The target was the phage gp6-like head-tail connector protein of Anaerotruncus colihominis.

Target sequence: MIGGGGMNVQQQVEKIKRQLGISGDAANDLIIRDLFEDWNAAALSICNRDEATPVMQAAVCDAVAAAFLRRGGEGMTGYSAGGQSYSYEDIQKKLYDRLISSNQRVYRL

Starting antibody Fv, numbered sequentially along each chain: VH: QVQLQQWGAGLLKPSETLSLTCAVYGVSFDGNKWYWIRQPPGKGLEWIGEINSNGNTNYNPSLKSRVTISVDTSKNQFSLKLSSVTAADTAVYYCARKKFEGLFDFLNGFDIWGQGTMVTVSS VL: DIQMTQSPSSLSASVGDRVTITCRASQSIRKYLNWYQQKPGKAPKLLIYAASTLQSGVPSRFSGSGSGTDFTLTISSLQPEDFATYYCQQNTPRSYTFGQGTKLEIK

Predicted complex (target, then binder):
């Protein structure tokens, strides 16, 4: 049984790829990893934590998958992928609300 | 064109309260974070605190007990109060902006600065 | 607190030289690092954010690299207007620590 920070990130990337239906496709691995790292840093900041909990990891994966689908149109023309637009603010609000409602934030004295 | 203009009294005596105001032109107050940063003469820069348009603040822990940052969104202004000043508070004080894209302000820099206000605390 | 250590403290170089300034963080800050230029009597000017992204309007002779703890600002061909002090700044959420600065003098 093996665990660690680098292996956890790779496992999260593969989990995101499964959600997106692109398992075994390496074409977007760097993009997904970059998104994951930034969204995970946002979650750690919201929750005032140095390491993500499993609940936080699941919330981040869902936010990254949504952000990845949104960027499919933005990078080329400024349109959302798939004909429906999720605002960046909507994805962020959903992440924030999920982390708070699941009691993931640590409050400091 | 985006511009920050700042003002306030530049000469204080020990124990007085420093009070500075920064007015924002050419950009919406919303969607940005607003900062106070200072630089003692001949030295490096020190972050004082931040505020968003909702009035939420974070302060440098070394100054937190003496700092109040506030916002007046109707005037597109934000202000700094630093109480109980000493000679160690002598510095140029800057207001600054970081473009706020929700939860990712840590990917942005201080891209717009005020002109600076030299504040001297005598004796 | 995350300490930022710049080197060198100062340097002199000639127009046309390649100049490298380094910044080291006391712990990993991933890519959350910015570079600023400051001329005497002026506010700092943002050059680079997120370690390597060039700010709009900044000449392409400026570049940034690094991640984790070690970061570099490079000026590929020094110009007379590049006389200034350069600061790195770590941008970890709710913590914004500046390096002590590197004074660049042009011969």
């Amino acid at each position: 049984m093996i665990g660690g920070g680098g292996m956890n990130v790779q496992q999260q990337v593969e989990k995101i790829k499964r959600q997106l239906g692109i398992s075994g496709d390496a074409a977007n691995d760097l993009i997904i990893r970059d998104l994951f790292e930034d969204w995970n840093a946002a979650a750690l900041s919201i929750c005032n934590r140095d390491e993500a909990t499993p609940v936080m990891q699941a919330a981040v994966c869902d936010a990254v998958a949504a952000a990845f689908l949104r960027r499919g149109g933005e990078g080329m023309t400024g349109y959302s992928a798939g004909g429906q637009s999720y605002s960046y603010e909507d994805i962020q609000k959903k992440l924030y609300d999920r982390l708070i409602s699941s009691n993931q934030r640590v409050y400091r004295l | 064109q985006v511009q920050l203009q700042q003002w306030g009294a530049g000469l204080l005596k020990p124990s007085e309260t420093l009070s500075l105001t920064c007015a924002v032109y050419g950009v919406s107050f919303d969607g940005n974070k607003w900062y106070w940063i200072r630089q003692p003469p001949g030295k490096g820069l020190e972050w004082i605190g931040e505020i968003n348009s909702n009035g939420n603040t974070n302060y440098n822990p070394s100054l937190k007990s003496r700092v109040t940052i506030s916002v007046d969104t109707s005037k597109n202004q934000f202000s700094l109060k630093l109480s109980s000043v000493t000679a160690a508070d002598t510095a140029v004080y800057y207001c600054a902006r970081k473009k706020f894209e929700g939860l990712f302000d840590f990917l942005n820099g201080f891209d717009i600065w005020g002109q600076g206000t030299m504040v001297t605390v005598s004796s | 607190d995350i300490q930022m250590t710049q080197s060198p403290s100062s340097l002199s170089a000639s127009v046309g030289d390649r100049v490298t300034i380094t910044c080291r963080a006391s712990q990993s800050i991933r890519k959350y690092l910015n570079w600023y230029q400051q001329k005497p009597g002026k506010a700092p000017k943002l050059l680079i954010y997120a370690a390597s992204t060039l700010q709009s309007g900044v000449p392409s002779r400026f570049s940034g690299s690094g991640s984790g703890t070690d970061f570099t600002l490079t000026i590929s061909s020094l110009q007379p207007e590049d006389f200034a002090t350069y600061y790195c700044q770590q941008n970890t959420p709710r913590s914004y620590t500046f390096g002590q600065g590197t004074k660049l003098e042009i011969k």

All structures and outcomes described here were computed, and none was measured experimentally.

## Trial 1: CDR-H3 and CDR-L1

With heavy-chain E101Y/F104M and light-chain Y32F swapped in, the antibody ended up a weaker predicted binder. In the starting design, which remained the template, heavy-chain Phe104 lay against target Asp38, Trp39, Ala42, Tyr88 and Gln92. Heavy-chain Glu101 grazed target Gln92, and light-chain Tyr32 rested on target Ala41. Flexible methionine may have been a poor substitute for the phenyl ring, but the variant could not be placed reliably, and the changes were not separated.

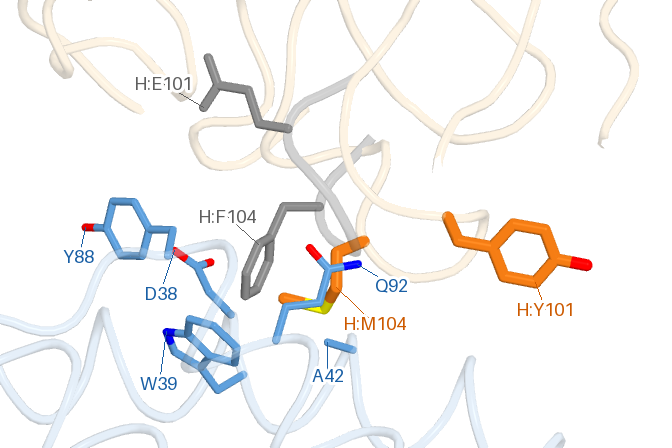
Heavy-chain E101Y/F104M is shown with old side chains in gray, new ones in orange, and target Asp38, Trp39, Ala42, Tyr88 and Gln92 in blue. These views use one predicted model apiece and draw its polar contacts as dashes; the text goes by what most predictions agree on, which may be fewer bonds.

## Trial 2: Changes in three loops

Benchmarked against the template, the variant with heavy-chain L103P and light-chain Y32N/R94Q ranked lower for predicted binding and was discarded. Heavy-chain Leu103 had touched target Ile46 and Gln92, with a backbone hydrogen bond to the latter, while light-chain Arg94 had bonded to target Asn48. No dependable pose emerged. Proline, which restricts the backbone and lacks an amide hydrogen, could have disturbed the loop, although either light-chain change might also have contributed.

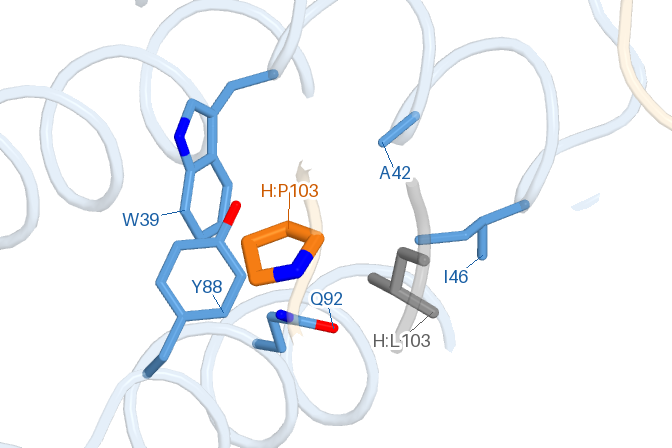
Heavy-chain L103P is overlaid on the template's pose beside target Trp39, Ala42, Ile46, Tyr88 and Gln92.

## Trial 3: Glutamate at heavy-chain 106

The predicted outcome for heavy-chain F106E, compared with the template, was a loss of binding. Phe106 had covered target Ala41 and Ala42, whose methyl groups offer nothing to a carboxylate. The new geometry was uncertain, but a negative charge on this nonpolar patch, near target Asp38, was plausibly unfavorable. Phenylalanine was retained.

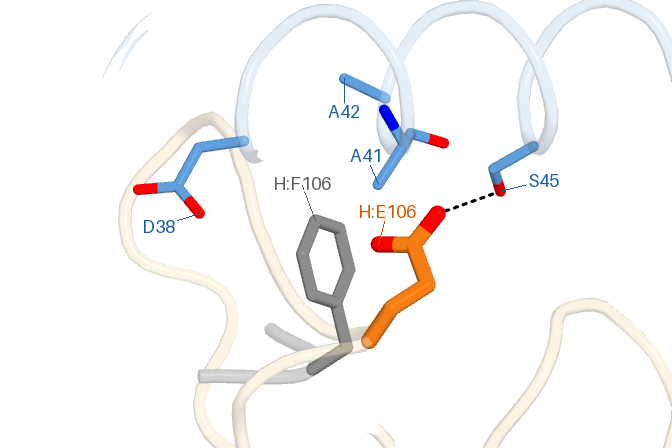
Heavy-chain F106E is shown with target Asp38, Ala41, Ala42 and Ser45.

## Trial 4: Leucine at light-chain 94

Introduced into the template, light-chain R94L impaired modelled binding and was not kept. Arg94 had formed a hydrogen bond with target Asn48, which a leucine side chain cannot do. Although the variant's contacts were unresolved, the result suggested that this target loop preferred a long, polar partner.

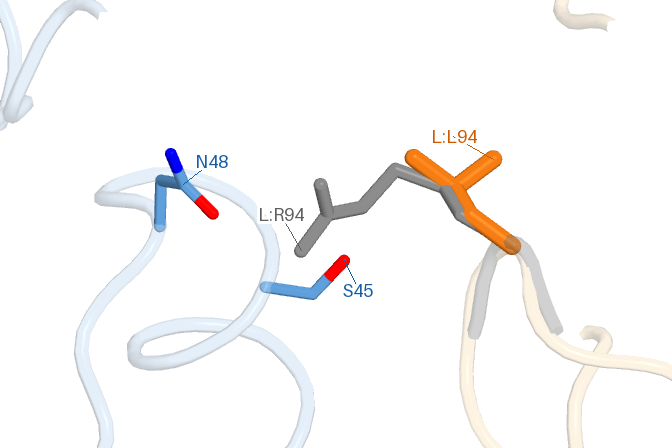
Light-chain R94L is overlaid on the template's pose near target Ser45 and Asn48.

## Trial 5: Phenylalanine at light-chain 32

When the antibody took on light-chain Y32F, its engagement with the target was predicted to be impaired. The change preserved the ring that had rested on target Ala41 and removed only the hydroxyl, yet it left no trustworthy pose. The Ala41 contact did not explain this, and a polar role for the hydroxyl could only be inferred. Tyrosine stayed.

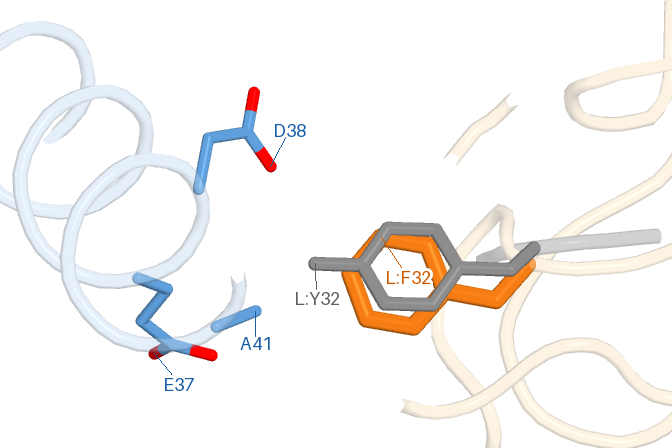
Light-chain Y32F is shown with target Glu37, Asp38 and Ala41.

## Trial 6: An isoleucine and two glycines

Relative to the template, heavy-chain L103I/L107G with light-chain R94G made a poorer predicted binder, which was set aside. The glycines removed the side chains through which heavy-chain Leu107 had met target Asp38 and light-chain Arg94 had reached target Asn48, and may have loosened both loops. With no reliable placement, the separate effect of isoleucine near target Ile46 and Gln92 was unknown.

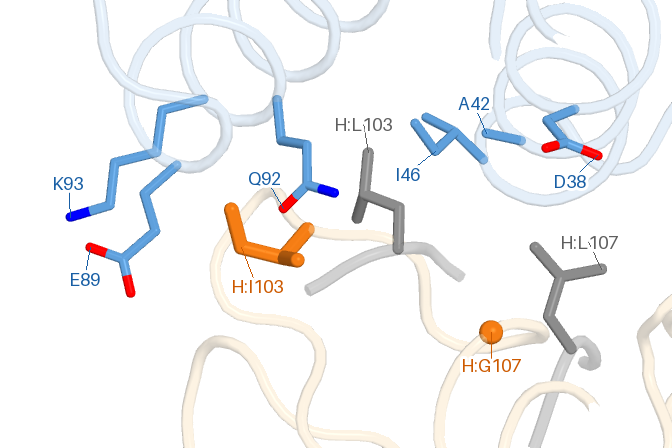
Heavy-chain L103I/L107G is shown with target Asp38, Ala42, Ile46, Glu89, Gln92 and Lys93.

## Trial 7: CDR-H3 and CDR-L3

Swapping in heavy-chain G102S/F104V and light-chain P93Q gave a weaker computed binder, so the template stood. Heavy-chain Gly102 had only brushed target Gln92, and light-chain Pro93 had sat against target Ser45. The variant's position was ill defined. Valine was probably too small to span the helical surface under heavy-chain Phe104, though replacing glycine and proline could also have reshaped the loops.

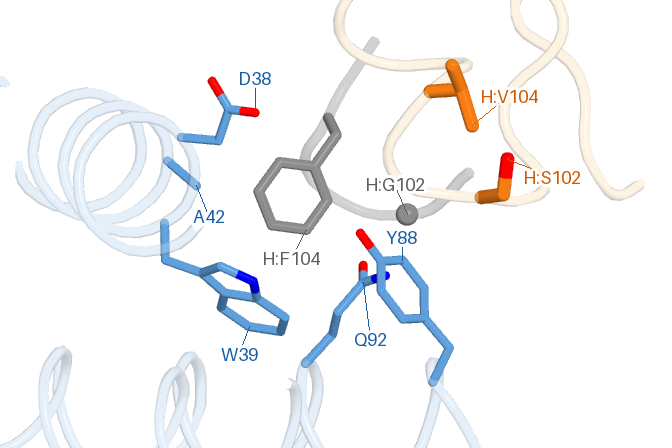
Heavy-chain G102S/F104V is overlaid on the template's pose with target Asp38, Trp39, Ala42, Tyr88 and Gln92.

## Trial 8: Redistributing charge

Against the template, the variant with heavy-chain E101Q/F104E and light-chain K31N ranked lower for modelled binding and was dropped. Heavy-chain Glu101 had been marginal, but light-chain Lys31 had formed a salt bridge with target Asp38, which heavy-chain Phe104 also touched. Removing a positive charge and adding a negative one beside this acid may have been costly, although no credible pose was available to confirm it.

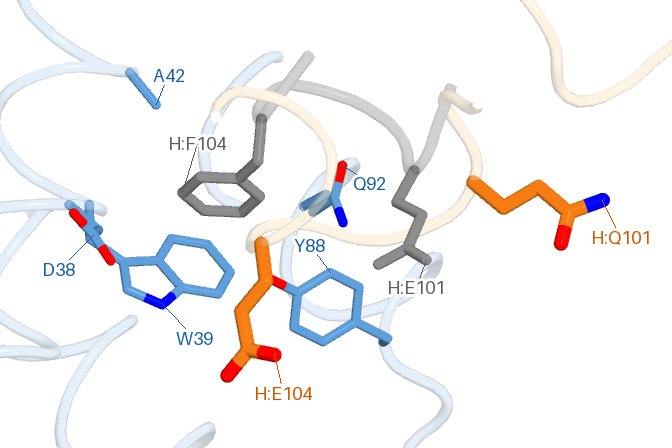
Heavy-chain E101Q/F104E is overlaid on the template's pose with target Asp38, Trp39, Ala42, Tyr88 and Gln92.

## Trial 9: CDR-H2 and CDR-H3

For heavy-chain G55Q/T57Q/L103I, the predicted outcome was a gain in binding, and the variant became the template. Ile103 kept leucine's contacts with target Ile46 and Gln92, including the backbone hydrogen bond, and added target Trp39 and Ala42. Elsewhere, light-chain Arg30 gained a salt bridge with target Glu37. Heavy-chain positions 55 and 57 made no persistent contact before or after.

The branching of isoleucine thus appeared to suit this largely hydrophobic surface, which would implicate the glycines in trial 6. However, L103I was not tested alone and could not be assigned the credit.

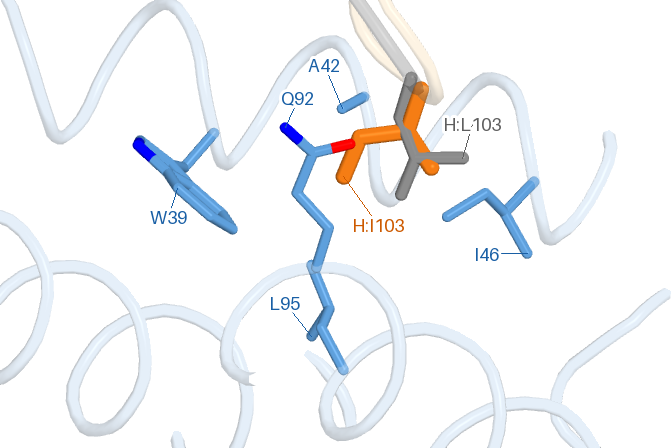
Heavy-chain L103I is shown with target Trp39, Ala42, Ile46, Gln92 and Leu95.

## Trial 10: CDR-H1, CDR-H3 and CDR-L1

Placed in the new template, heavy-chain K33S/F104Y with light-chain Y32K severely impaired predicted binding and was rejected. Heavy-chain Lys33 had only grazed target Ser45. Light-chain Tyr32, however, had both covered target Ala41 and hydrogen-bonded to target Asp38 in this template, consistent with the hydroxyl's suspected role. The variant could not be positioned with confidence. Losing that tyrosine or burying a new hydroxyl at heavy-chain 104 might each have contributed.

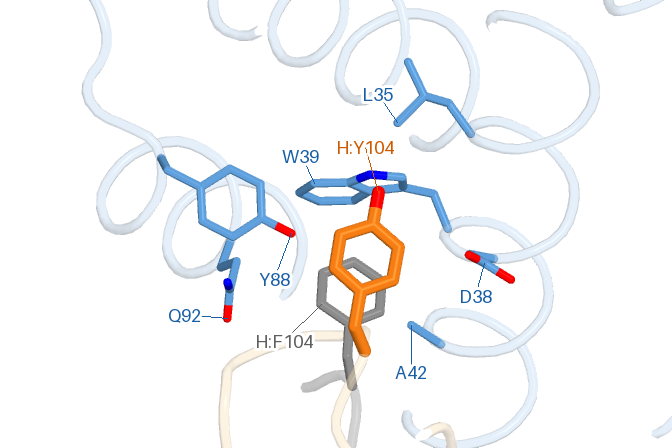
Heavy-chain F104Y is overlaid on the template's pose with target Leu35, Asp38, Trp39, Ala42, Tyr88 and Gln92.

## Trial 11: Threonine at heavy-chain 104

With heavy-chain F104T alone, engagement was expected to be impaired, and phenylalanine was kept. No convincing pose was found, but a small polar side chain was unlikely to reproduce the ring's packing against target Trp39, Tyr88 and their neighbors. Isolating the position supported a need for a large nonpolar ring, in keeping with the combined variants carrying methionine, valine, glutamate or tyrosine.

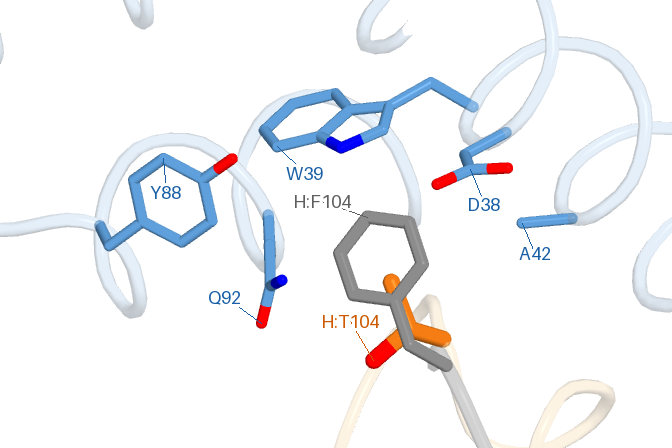
Heavy-chain F104T is shown with target Asp38, Trp39, Ala42, Tyr88 and Gln92.

## Trial 12: Leucine at heavy-chain 56

Relative to the template, heavy-chain N56L made the antibody a better predicted binder and was carried forward. Asparagine had scarcely reached target Arg105, whereas leucine packed against both Arg105 and Asn48, perhaps exploiting the aliphatic portions of these polar loop residues. Heavy-chain Lys33 and Asp105 also gained hydrogen bonds to target Ser45, and the heavy-chain Gln57 backbone gained one to target Asn48. Light-chain Arg94 lost its bond to the backbone of target Arg49. The benefit may therefore have included a wider settling of the interface.

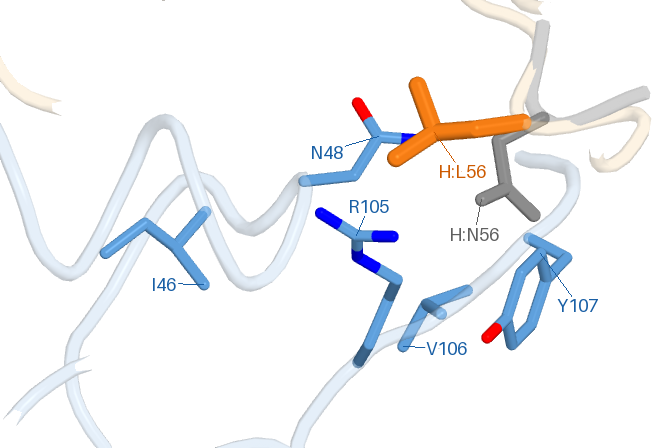
Heavy-chain N56L is shown with target Ile46, Asn48, Arg105, Val106 and Tyr107, the previous antibody being overlaid on the new pose.

## Trial 13: Tyrosine at heavy-chain 106

With heavy-chain F106Y swapped in, the antibody ended up a stronger predicted binder and became the template. Phenylalanine had contacted target Asp38, Ala41 and Ala42, while tyrosine packed only against Asp38, so the contacts did not explain the gain. Taken with F106E, the result suggested that a neutral, polar ring suited this site better than an acid.

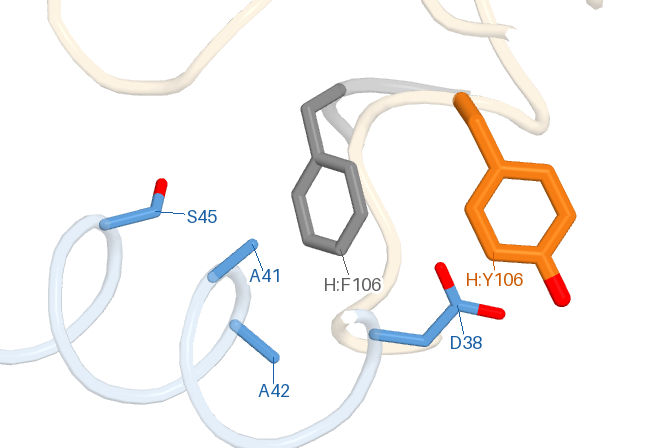
Heavy-chain F106Y is shown with target Asp38, Ala41, Ala42 and Ser45.

## Trial 14: Histidine, arginine and serine

Benchmarked against the template, heavy-chain Y106H with light-chain K31R/R94S ranked far lower for computed binding and was not adopted. Light-chain Arg94 had by then lain against target Asn48, Arg49 and Leu109, hydrogen-bonding to Asn48 and forming a salt bridge with Asp50. Serine could hardly have matched that reach. However, the other changes both altered partners of target Asp38, and the pose was uncertain, so the loss could not be apportioned.

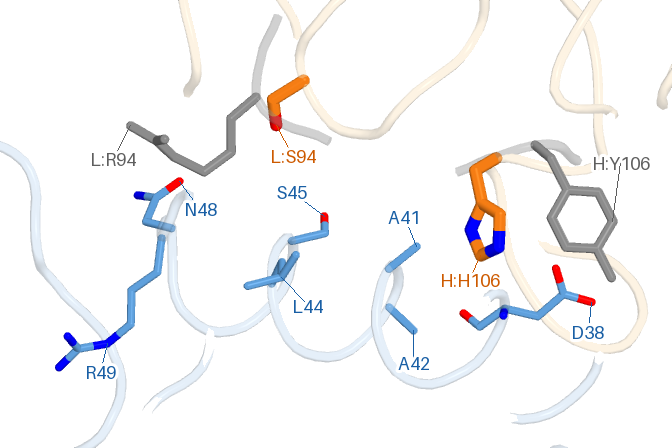
Light-chain R94S and heavy-chain Y106H are shown with target Asp38, Ala41, Ala42, Leu44, Ser45, Asn48 and Arg49.

## Trial 15: Leucine at heavy-chain 55

The predicted outcome for heavy-chain Q55L was a loss of binding against the template, which retained glutamine. Both side chains only skimmed target Tyr107. Elsewhere, heavy-chain Asp105 lost its hydrogen bond to target Ser45. Heavy-chain Tyr106 exchanged its packing on target Asp38 for a hydrogen bond to that residue's backbone and contacts with target Ala41 and Ala42. The effect was possibly indirect, but these mixed shifts offered no clear explanation.

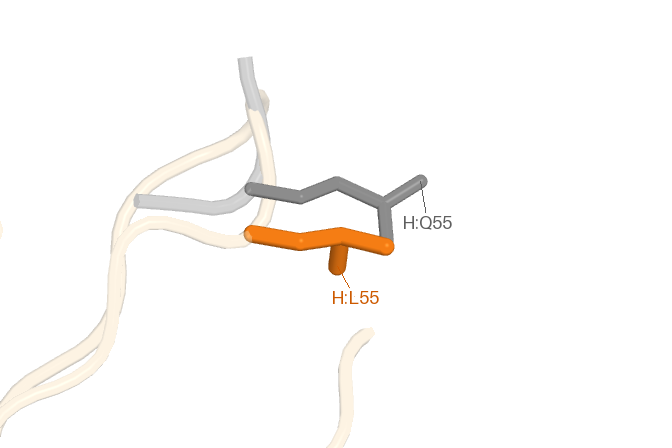
Heavy-chain Q55L is shown with no target residue near enough to be drawn.

## The resulting design and the target's preferences

The best design carried heavy-chain G55Q/N56L/T57Q/L103I/F106Y and ranked far above the starting antibody for predicted binding. Its interface was modelled with moderate confidence.

Final sequence: VH: QVQLQQWGAGLLKPSETLSLTCAVYGVSFDGNKWYWIRQPPGKGLEWIGEINSNQLQNYNPSLKSRVTISVDTSKNQFSLKLSSVTAADTAVYYCARKKFEGIFDYLNGFDIWGQGTMVTVSS VL: DIQMTQSPSSLSASVGDRVTITCRASQSIRKYLNWYQQKPGKAPKLLIYAASTLQSGVPSRFSGSGSGTDFTLTISSLQPEDFATYYCQQNTPRSYTFGQGTKLEIK

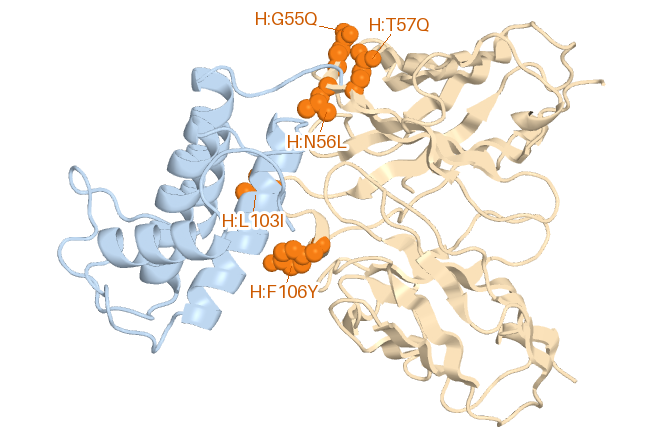
The final complex is shown with the target in pale blue, the antibody in pale orange and the side chains that differ from the start as orange spheres.

The predictions favored a hydrophobic center on the target helices around Trp39, Ala42, Ile46 and Gln92. On the heavy chain, this meant phenylalanine at 104, a branched aliphatic residue at 103 with its backbone hydrogen bond intact, and an aromatic residue, preferably tyrosine, at 106 beside target Asp38. Toward the target loops, they favored heavy-chain Leu56 against Asn48 and Arg105, with glutamine preferred to leucine at the adjacent position 55.

Around that center, the favored design supplied positive charges and hydrogen bonds. Light-chain Arg30 paired with target Asp34 and Asp38, and light-chain Lys31 and Tyr32 also engaged Asp38. Heavy-chain Lys33 and Asp105 bonded to target Ser45, while light-chain Arg94 reached target Asn48 and Asp50. Heavy-chain Gln57, Tyr59, Lys64 and Val67 met the target's C-terminal residues, though their individual importance was untested.

The single changes argued most directly against a small polar residue at heavy-chain 104, an acid at heavy-chain 106, removal of the light-chain Tyr32 hydroxyl, and a nonpolar replacement for light-chain Arg94.